The target was the carrier domain-containing protein from Phaeobacter.

Target sequence: MTDHQSIVRDALQGIGLGPERVEAALNGSPIYGVSGLLNSLELVQFVTELGEVTRIDPTEFLSVGESGLNTVVSGISSLCGFLETRMCLPEGV

Starting nanobody (VHH), numbered sequentially along the chain: QLQLVESGGGLVQAGGSLRLSCTASGSTAVMGWFRQGPGKEREFVAVIVSRTGFTYYVDSVKGRFTISRDNAKNTLYLQMNSLKSEDTAVYYCAAQQPRPDDNEDYWGKGTRVTVSS

Predicted starting complex, target first:
Amino acid sequence: MTDHQSIVRDALQGIGLGPERVEAALNGSPIYGVSGLLNSLELVQFVTELGEVTRIDPTEFLSVGESGLNTVVSGISSLCGFLETRMCLPEGV
Amino acid sequence: QLQLVESGGGLVQAGGSLRLSCTASGSTAVMGWFRQGPGKEREFVAVIVSRTGFTYYVDSVKGRFTISRDNAKNTLYLQMNSLKSEDTAVYYCAAQQPRPDDNEDYWGKGTRVTVSS
Repeated sequence: MTDHQSIVRDALQGIGLGPERVEAALNGSPIYGVSGLLNSLELVQFVTELGEVTRIDPTEFLSVGESGLNTVVSGISSLCGFLETRMCLPEGV
Repeated sequence: QLQLVESGGGLVQAGGSLRLSCTASGSTAVMGWFRQGPGKEREFVAVIVSRTGFTYYVDSVKGRFTISRDNAKNTLYLQMNSLKSEDTAVYYCAAQQPRPDDNEDYWGKGTRVTVSS
């Protein structure tokens, strides 16, 4: 079983977030949006890091809405569920 | 503080091309282009991640616009081909530096692009 929270932690740390923002995200604070922990450019860096580790095309995490660049997943629970669904890897990966 | 300076805007006929540049005063982890057309809100155009080269575009510009970056010069480019009147806007460069607990986007003052029919 893949530890999706560890994957998320590593990606957040990899883009340079400090421990307070990393822990807030893992404790359920919104990752993106009005009260979100990441701004638009941090979001892009984050989904790129996730995509490299998980083999998910980073565009699958992104959308364009009324306020500009956005994400299809906004919190740790929905993100881990999204990763679990999309990381059903074929043999050899 | 990171400073961004855009250039390359101007008046161009529909079907024409322009290349926008944005020079950053320091290293960036990610850079992007946004635009604000007359009477419209600012909208996402394109983004590039410096380390991986990942790019993402709004659907309306795919195949016509190309974002790129020269890491040695800290310079972002937007090659705009097959321009349409709806591309008329002030184009803004945006960037983020890697810093702990810093989630502020840095923005340039913008460069105006006018596409005449």

All structures and binding effects described here were predicted by computation, not measured in a laboratory.

## Mutant 1

Once R51K+F54S+P100G+D105I was introduced, the starting nanobody became a much weaker predicted binder, with no reliable binding mode. Binder R51 had formed salt bridges with target E49 and E52, while binder F54 had covered target V44, T48, P58 and T59. Binder D105 had hydrogen-bonded to target N39. Serine cannot replace an aromatic surface, and an isoleucine side chain cannot hydrogen-bond, so either loss may have contributed. The starting design remained the current lead.

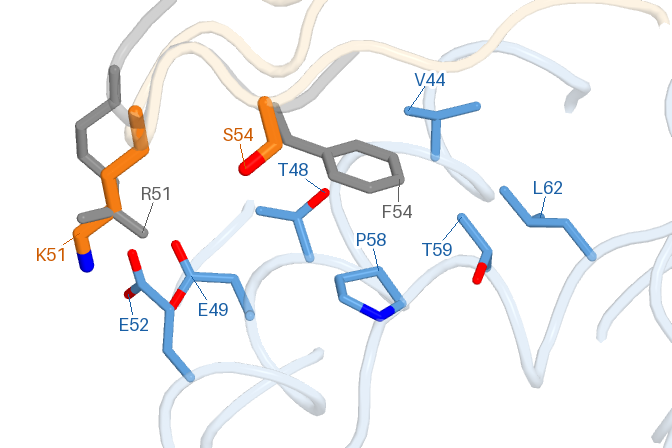
F54S and R51K overlaid on the starting pose near target V44, T48, E49 and E52, with old side chains gray, new ones orange and target residues blue. Each close-up shows one of several predicted models, with close polar atoms joined by dashes; the description keeps to bonds found in a majority of the models.

## Mutant 2

In mutant V49Y+R51S+Y56D+N103E, predicted binding was greatly diminished, and the binder could not be placed with confidence. Binder Y56 had rested against target T59, L62, V64 and L69, a largely nonpolar patch where an aspartate would probably be costly to bury. Tyrosine may also have been too large where binder V49 met target V44.

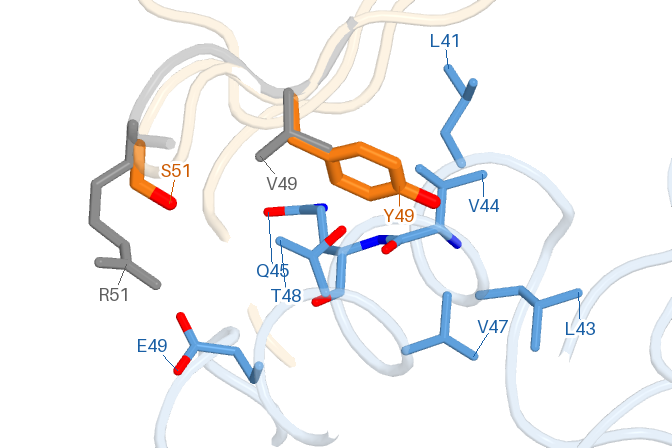
V49Y and R51S overlaid on the starting pose near target V44, Q45, T48 and E49.

## Mutant 3

Introducing P98N+P100G increased the binder's predicted affinity. Binder P98 had only grazed target I15, whereas N98 packed against it and hydrogen-bonded to the backbone of target G14 and G16. Binder position 100 stayed peripheral. An amide is a natural partner for exposed backbone, and removing the prolines may have let the binder loop settle, although neither mutation was tested alone. This mutant became the current lead.

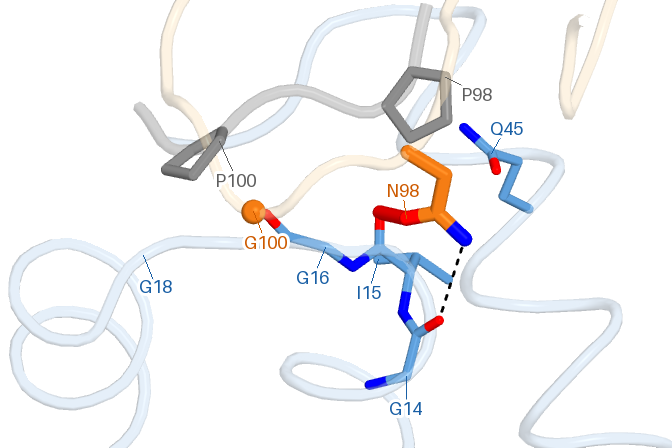
P98N and P100G beside target G14, I15, G16 and G18.

## Mutant 4

If A29H+V30N+Y56I+D101K were made, the prediction indicated, binding would be severely compromised. No dependable complex emerged. Binder A29 and D101 had been marginal to the interface, but V30 had lain against target L41 and Q45, and binder Y56 against target T59, L62 and L69. Added polarity at the first of these sites and a lost ring at the second were the likelier causes.

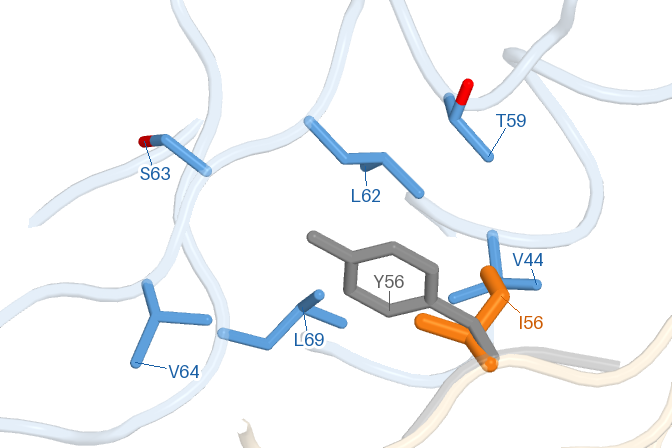
Y56I superimposed on the lead's pose near target T59, L62, V64 and L69.

## Mutant 5

Once R51K+G100Y+D101L+D105G was introduced, modelled binding became far weaker and the binding mode uncertain. Glycine removed the side chain of binder D105, the hydrogen-bond partner of target N39. Binder G100 and D101 had merely skirted target G16, and bulky hydrophobic replacements may have fitted poorly beside that glycine-rich loop.

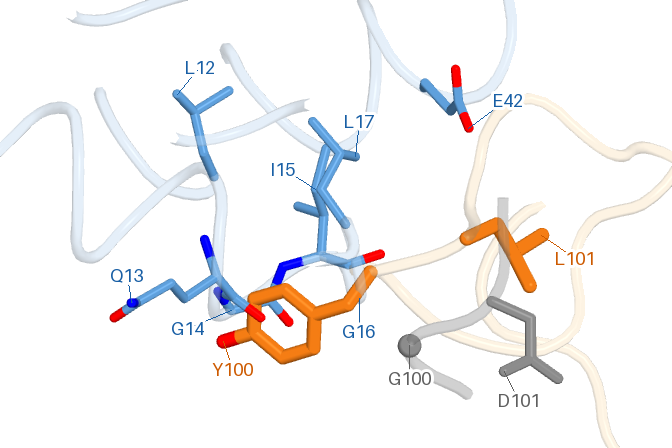
G100Y and D101L superimposed on the lead's pose near target G14, I15, G16 and L17.

## Mutant 6

In mutant D105T, predicted binding was essentially preserved. The threonine hydrogen-bonded to target N39 as the aspartate had, suggesting that this contact did not require a negative charge. Binder Q96 lost its packing against target E42 at no evident cost. The current lead was kept.

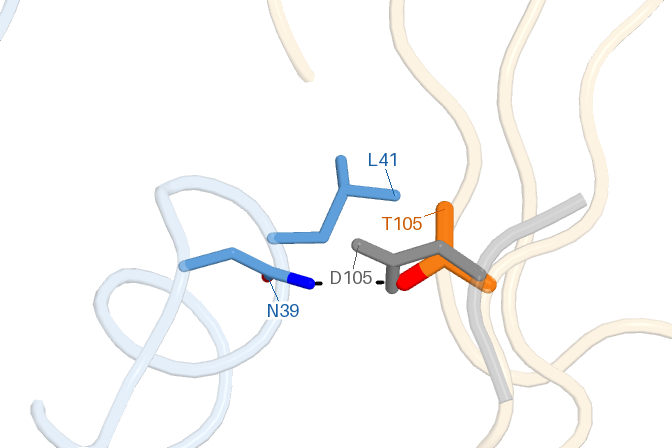
D105T beside target N39 and L41.

## Mutant 7

Introducing F54W+G100Y decreased the computed affinity. Binder F54 had contacted target V44, P58, T59 and L62; tryptophan kept V44 and P58 and reached T48, but gave up T59 and L62. Binder Y100 only brushed target G16 and L17. Elsewhere, binder T52 parted from target T48, and binder N98 lost its bond to the target G16 backbone. Either larger ring may have displaced its neighbors.

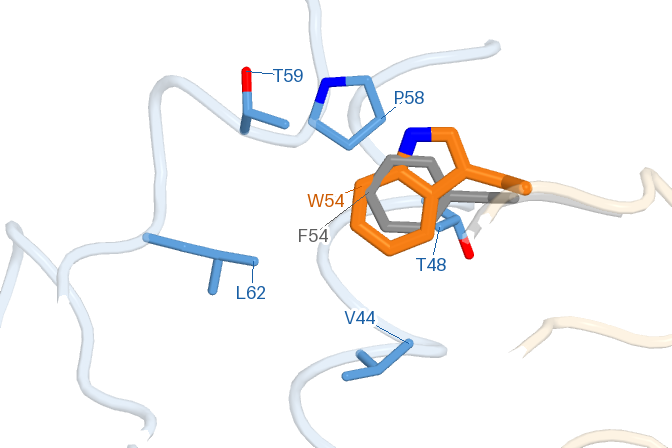
F54W among target V44, T48, P58, T59 and L62.

## Mutant 8

If V47K+V49I+N98V+G100R were made, binding would be expected to suffer heavily. The model found no convincing placement. Binder V47 had packed against target V44, an unpromising neighbor for a charged lysine. Valine at binder position 98 also lacked the amide that had bonded to the target backbone at G14 and G16. Both mismatches plausibly contributed.

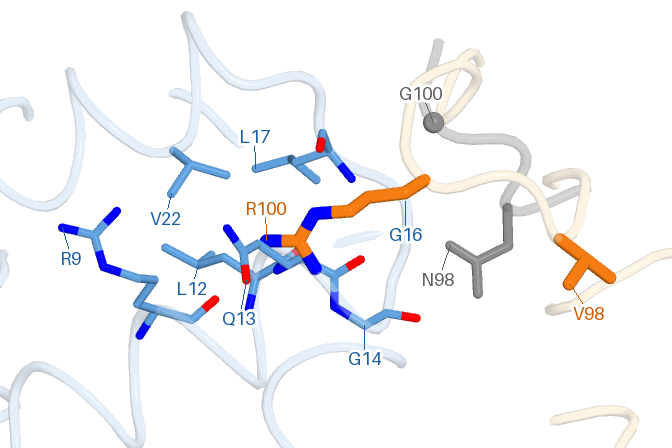
G100R and N98V laid over the lead's pose near target Q13, G14, G16 and L17.

## Mutant 9

Once A29S was introduced, the nanobody was predicted to bind neither more tightly nor more weakly. The new hydroxyl turned a glancing contact with target Q45 into a hydrogen bond, while binder N98 lost its bond to the target G16 backbone. These changes may have cancelled, or the new bond may have offered little over one to water. The current lead was unchanged.

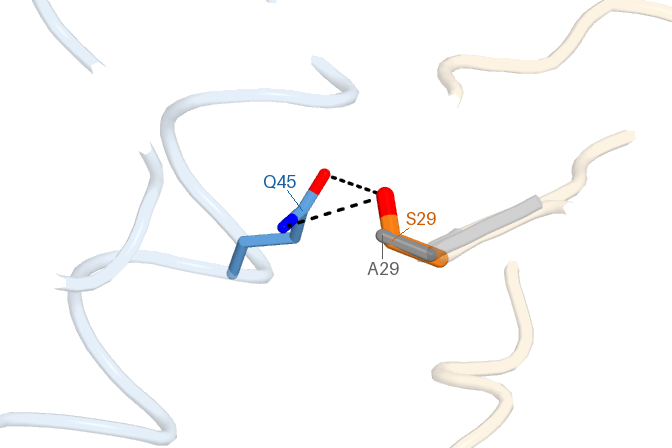
A29S beside target Q45.

## Mutant 10

In mutant F54N+D105Y, computed binding was sharply diminished, leaving no trustworthy complex. A small polar amide replaced the binder ring that had spanned target V44, P58, T59 and L62, probably sacrificing hydrophobic burial. Tyrosine at binder position 105 may also have been too long to preserve the hydrogen bond to target N39.

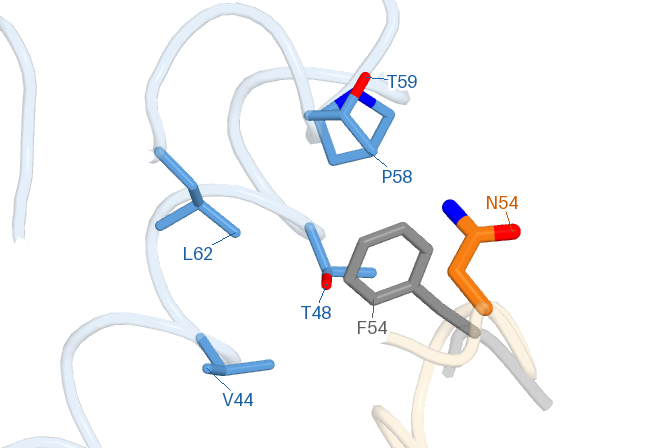
F54N laid over the lead's pose near target V44, P58, T59 and L62.

## Mutant 11

Introducing R51N+A95L+N98L+D105N greatly decreased predicted affinity, and the binder's position became uncertain. The mutations removed the binder charge that had paired with target E49 and E52, along with the amide that had engaged the backbone of target G14 and G16. They also added bulk where binder A95 had just reached target L41. No single cause could be separated from the rest.

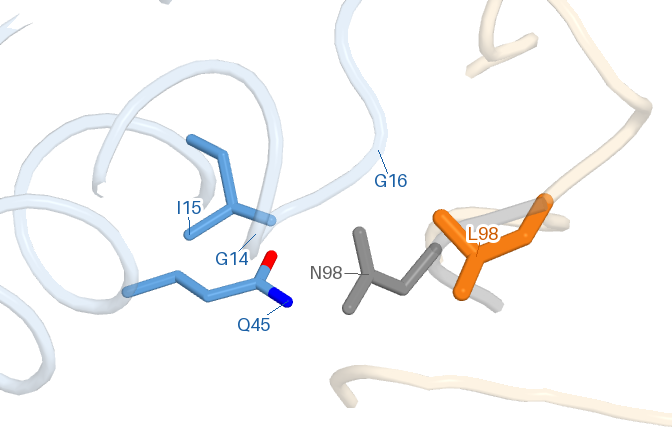
N98L beside target G14, I15, G16 and Q45.

## Mutant 12

If A29S+S50I+T52Y+D105T were made, the prediction indicated, binding would be improved. Binder T52 had contacted only target T48; Y52 extended across target T48, E49 and E52 and hydrogen-bonded to E49. Tyrosine suits such a helical surface, laying its ring on side-chain carbons while offering a hydroxyl to a carboxylate. Binder D101 gained a bond to the target G18 backbone, although binder R51 lost its salt bridge to target E52.

Binder S29 and T105 bonded to target Q45 and N39, respectively, but each mutation had been neutral alone. T52Y was therefore a plausible source of the gain, though S50I, which made no lasting target contact, could have acted indirectly. All four mutations passed into the current lead.

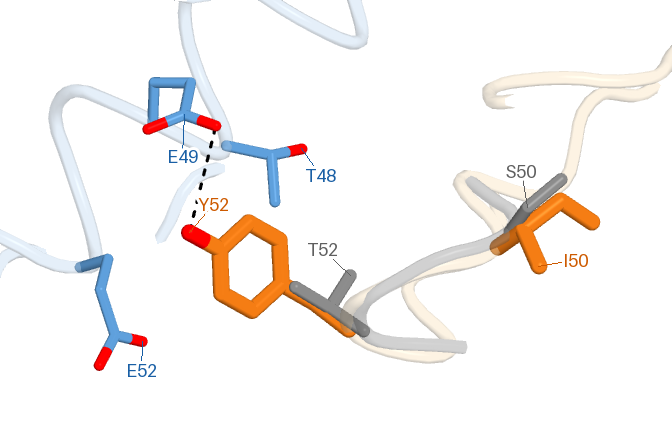
T52Y and S50I with target T48, E49 and E52.

## Mutant 13

Once G32P+N103G was introduced, the nanobody became a much weaker binder in the model, without a credible bound arrangement. Binder N103 had hydrogen-bonded to target E42, and glycine left no side chain for that role. Binder G32 had made no persistent target contact, but proline restricts the backbone and may have distorted the fold beneath the binding surface.

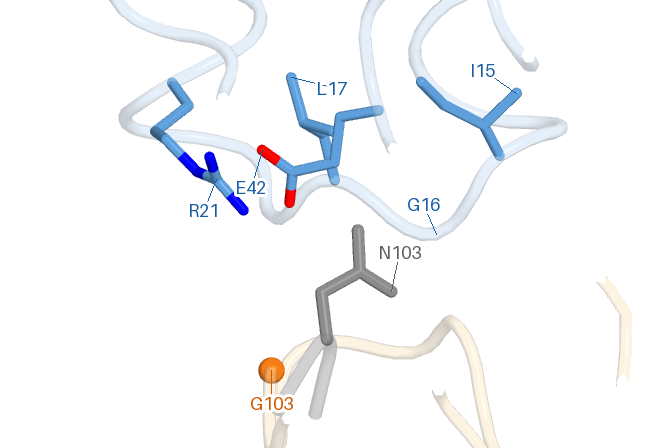
N103G overlaid on the lead's pose near target I15, G16, R21 and E42.

## Mutant 14

In mutant V30M, predicted binding was greatly diminished. This mutation alone was enough to leave the complex poorly defined. Binder V30 had fitted against target L41 and Q45, and because methionine is also nonpolar, the likely problem was shape: the site appeared to suit a short, branched side chain.

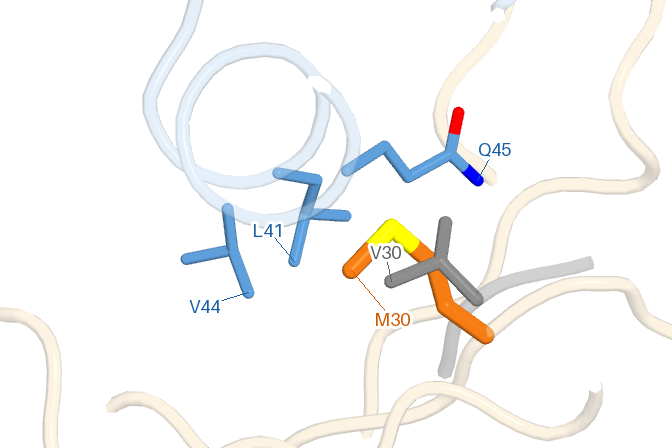
V30M beside target L41, V44 and Q45.

## Mutant 15

Introducing Q96L increased the computed affinity. Binder Q96 had contacted target L41 and hydrogen-bonded to target Q45; leucine gave up that bond and packed against both L41 and E42 of the target. Elsewhere, binder F34 regained contact with target S40, and binder D102 acquired a bond to the target G18 backbone and a salt bridge with target R21.

The gain came despite losses that included the bond from binder S29 to target Q45 and the salt bridge from binder R51 to target E49. Nonpolar packing and the accompanying loop contacts apparently outweighed them. This mutant became the current lead.

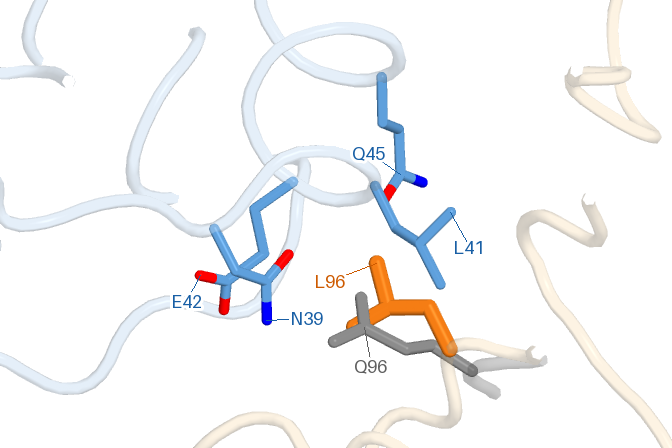
Q96L among target N39, L41, E42 and Q45.

## Mutant 16

If V49W+Y52H+Y56M+T105Y were made, binding would be expected to fall steeply. No reliable geometry was obtained. Large rings may have crowded the sites where binder V49 had met target V44, Q45 and T48 and binder T105 had bonded to target N39. The binder also lost the tyrosines that had engaged target E49 and the patch around target L62.

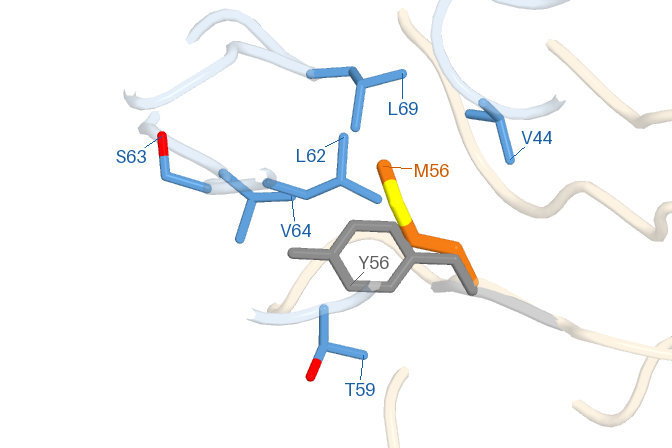
Y56M overlaid on the lead's pose near target T59, L62, V64 and L69.

## Mutant 17

Once S29D+Y56R+L96H+N103S was introduced, predicted binding became far weaker. Where binder Y56 had covered target T59, L62, V64 and L69, arginine retained only L62. Binder N103 had hydrogen-bonded to target E42 and the target I15 backbone, whereas the shorter serine scarcely reached the target. Binder H96 kept the leucine's contacts and added bonds to target Q45 and the I15 backbone, but these apparently could not offset the losses. Binder position 29 remained marginal.

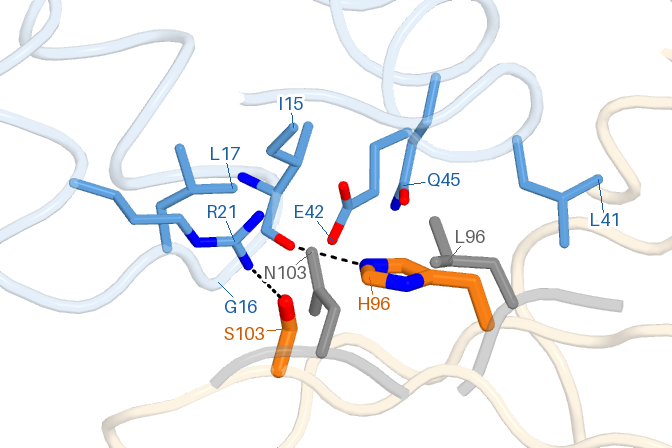
L96H and N103S among target I15, G16, L41, E42 and Q45.

## Mutant 18

In mutant Y52F+L96F, modelled binding was severely diminished, and no well-supported complex remained. Phenylalanine at binder position 52 lacked the hydroxyl for bonding to target E49. At binder position 96, a rigid ring may have overfilled the space beside target L41 and E42. Either change, or both, could have been responsible.

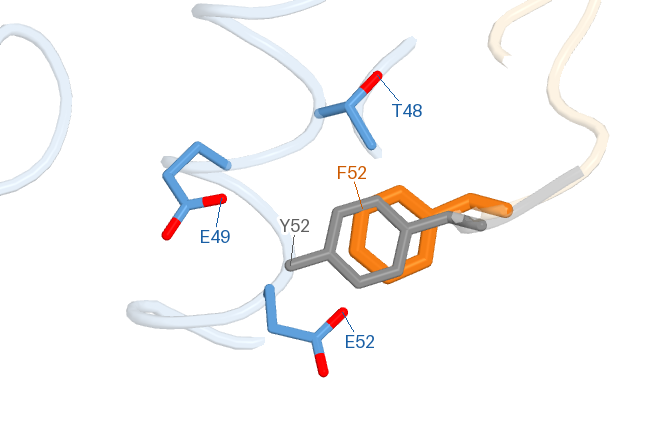
Y52F beside target T48, E49 and E52.

## Mutant 19

Introducing S29A+V47T+F54Y+Y56F decreased predicted affinity. Binder Y54 gained a hydrogen bond to target E52 but relinquished target V44, T59 and L62. Binder F56 picked up target V44 and P58 while leaving V64 and L69, and binder T47 only grazed target V44, against which valine had packed. Binder position 29 stayed at the fringe. These conservative exchanges seemed to rearrange the hydrophobic contacts unfavorably, despite a new backbone bond between binder D59 and target G65. None was carried forward.

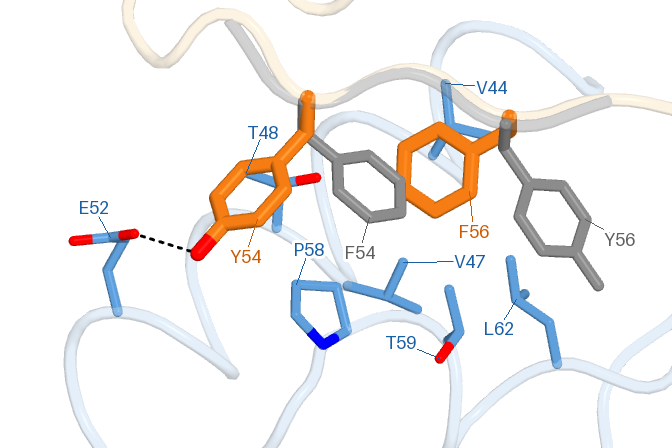
Y56F and F54Y among target V44, T48, E52, P58, T59 and L62.

## What the predictions favored

The best design was mutant 15, which carried A29S+S50I+T52Y+Q96L+P98N+P100G+D105T relative to the start. It was predicted to bind far better than the starting nanobody, through a confidently modelled interface.

Final sequence: QLQLVESGGGLVQAGGSLRLSCTASGSTSVMGWFRQGPGKEREFVAVIVIRYGFTYYVDSVKGRFTISRDNAKNTLYLQMNSLKSEDTAVYYCAALQNRGDDNETYWGKGTRVTVSS

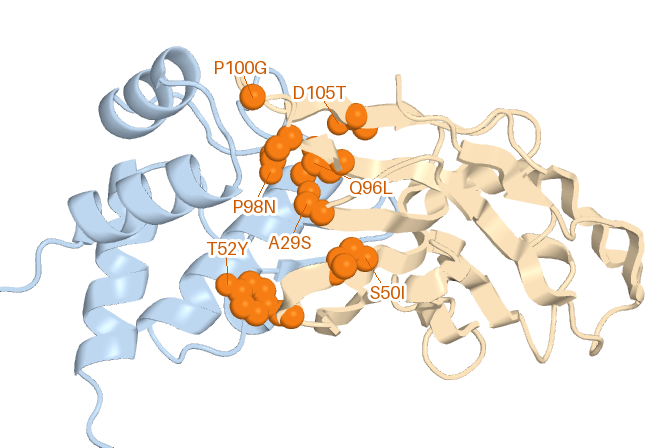
The whole final complex, with the target pale blue, the binder pale orange and side chains that differ from the start shown as orange spheres.

The predictions favored a closely fitted hydrophobic center. Aliphatic side chains at binder V30, V47, V49 and L96 met the target helix from L41 to T48. Binder F54 and Y56 spread aromatic rings over the adjoining target surface, including P58, T59, L62, V64 and L69, and every mutant that altered either fared worse, though always alongside other mutations. Binder Y52 combined ring packing with a hydrogen bond to target E49.

Around this center, small polar side chains were favored: binder N98 and N103 for the target backbone at I15, binder D102 for target G18 and R21, and threonine or aspartate at binder position 105 for target N39. The salt bridges of binder R51 appeared dispensable, since the best design lacked them.

The changes to avoid, inferred mostly from combined mutations, were charges at binder positions 47 and 56, small polar residues at 54, nonpolar replacements for N98, and extra bulk at V30, V49, L96 or T105. An added hydrogen bond did not by itself ensure better predicted binding, particularly when nonpolar packing was lost in exchange.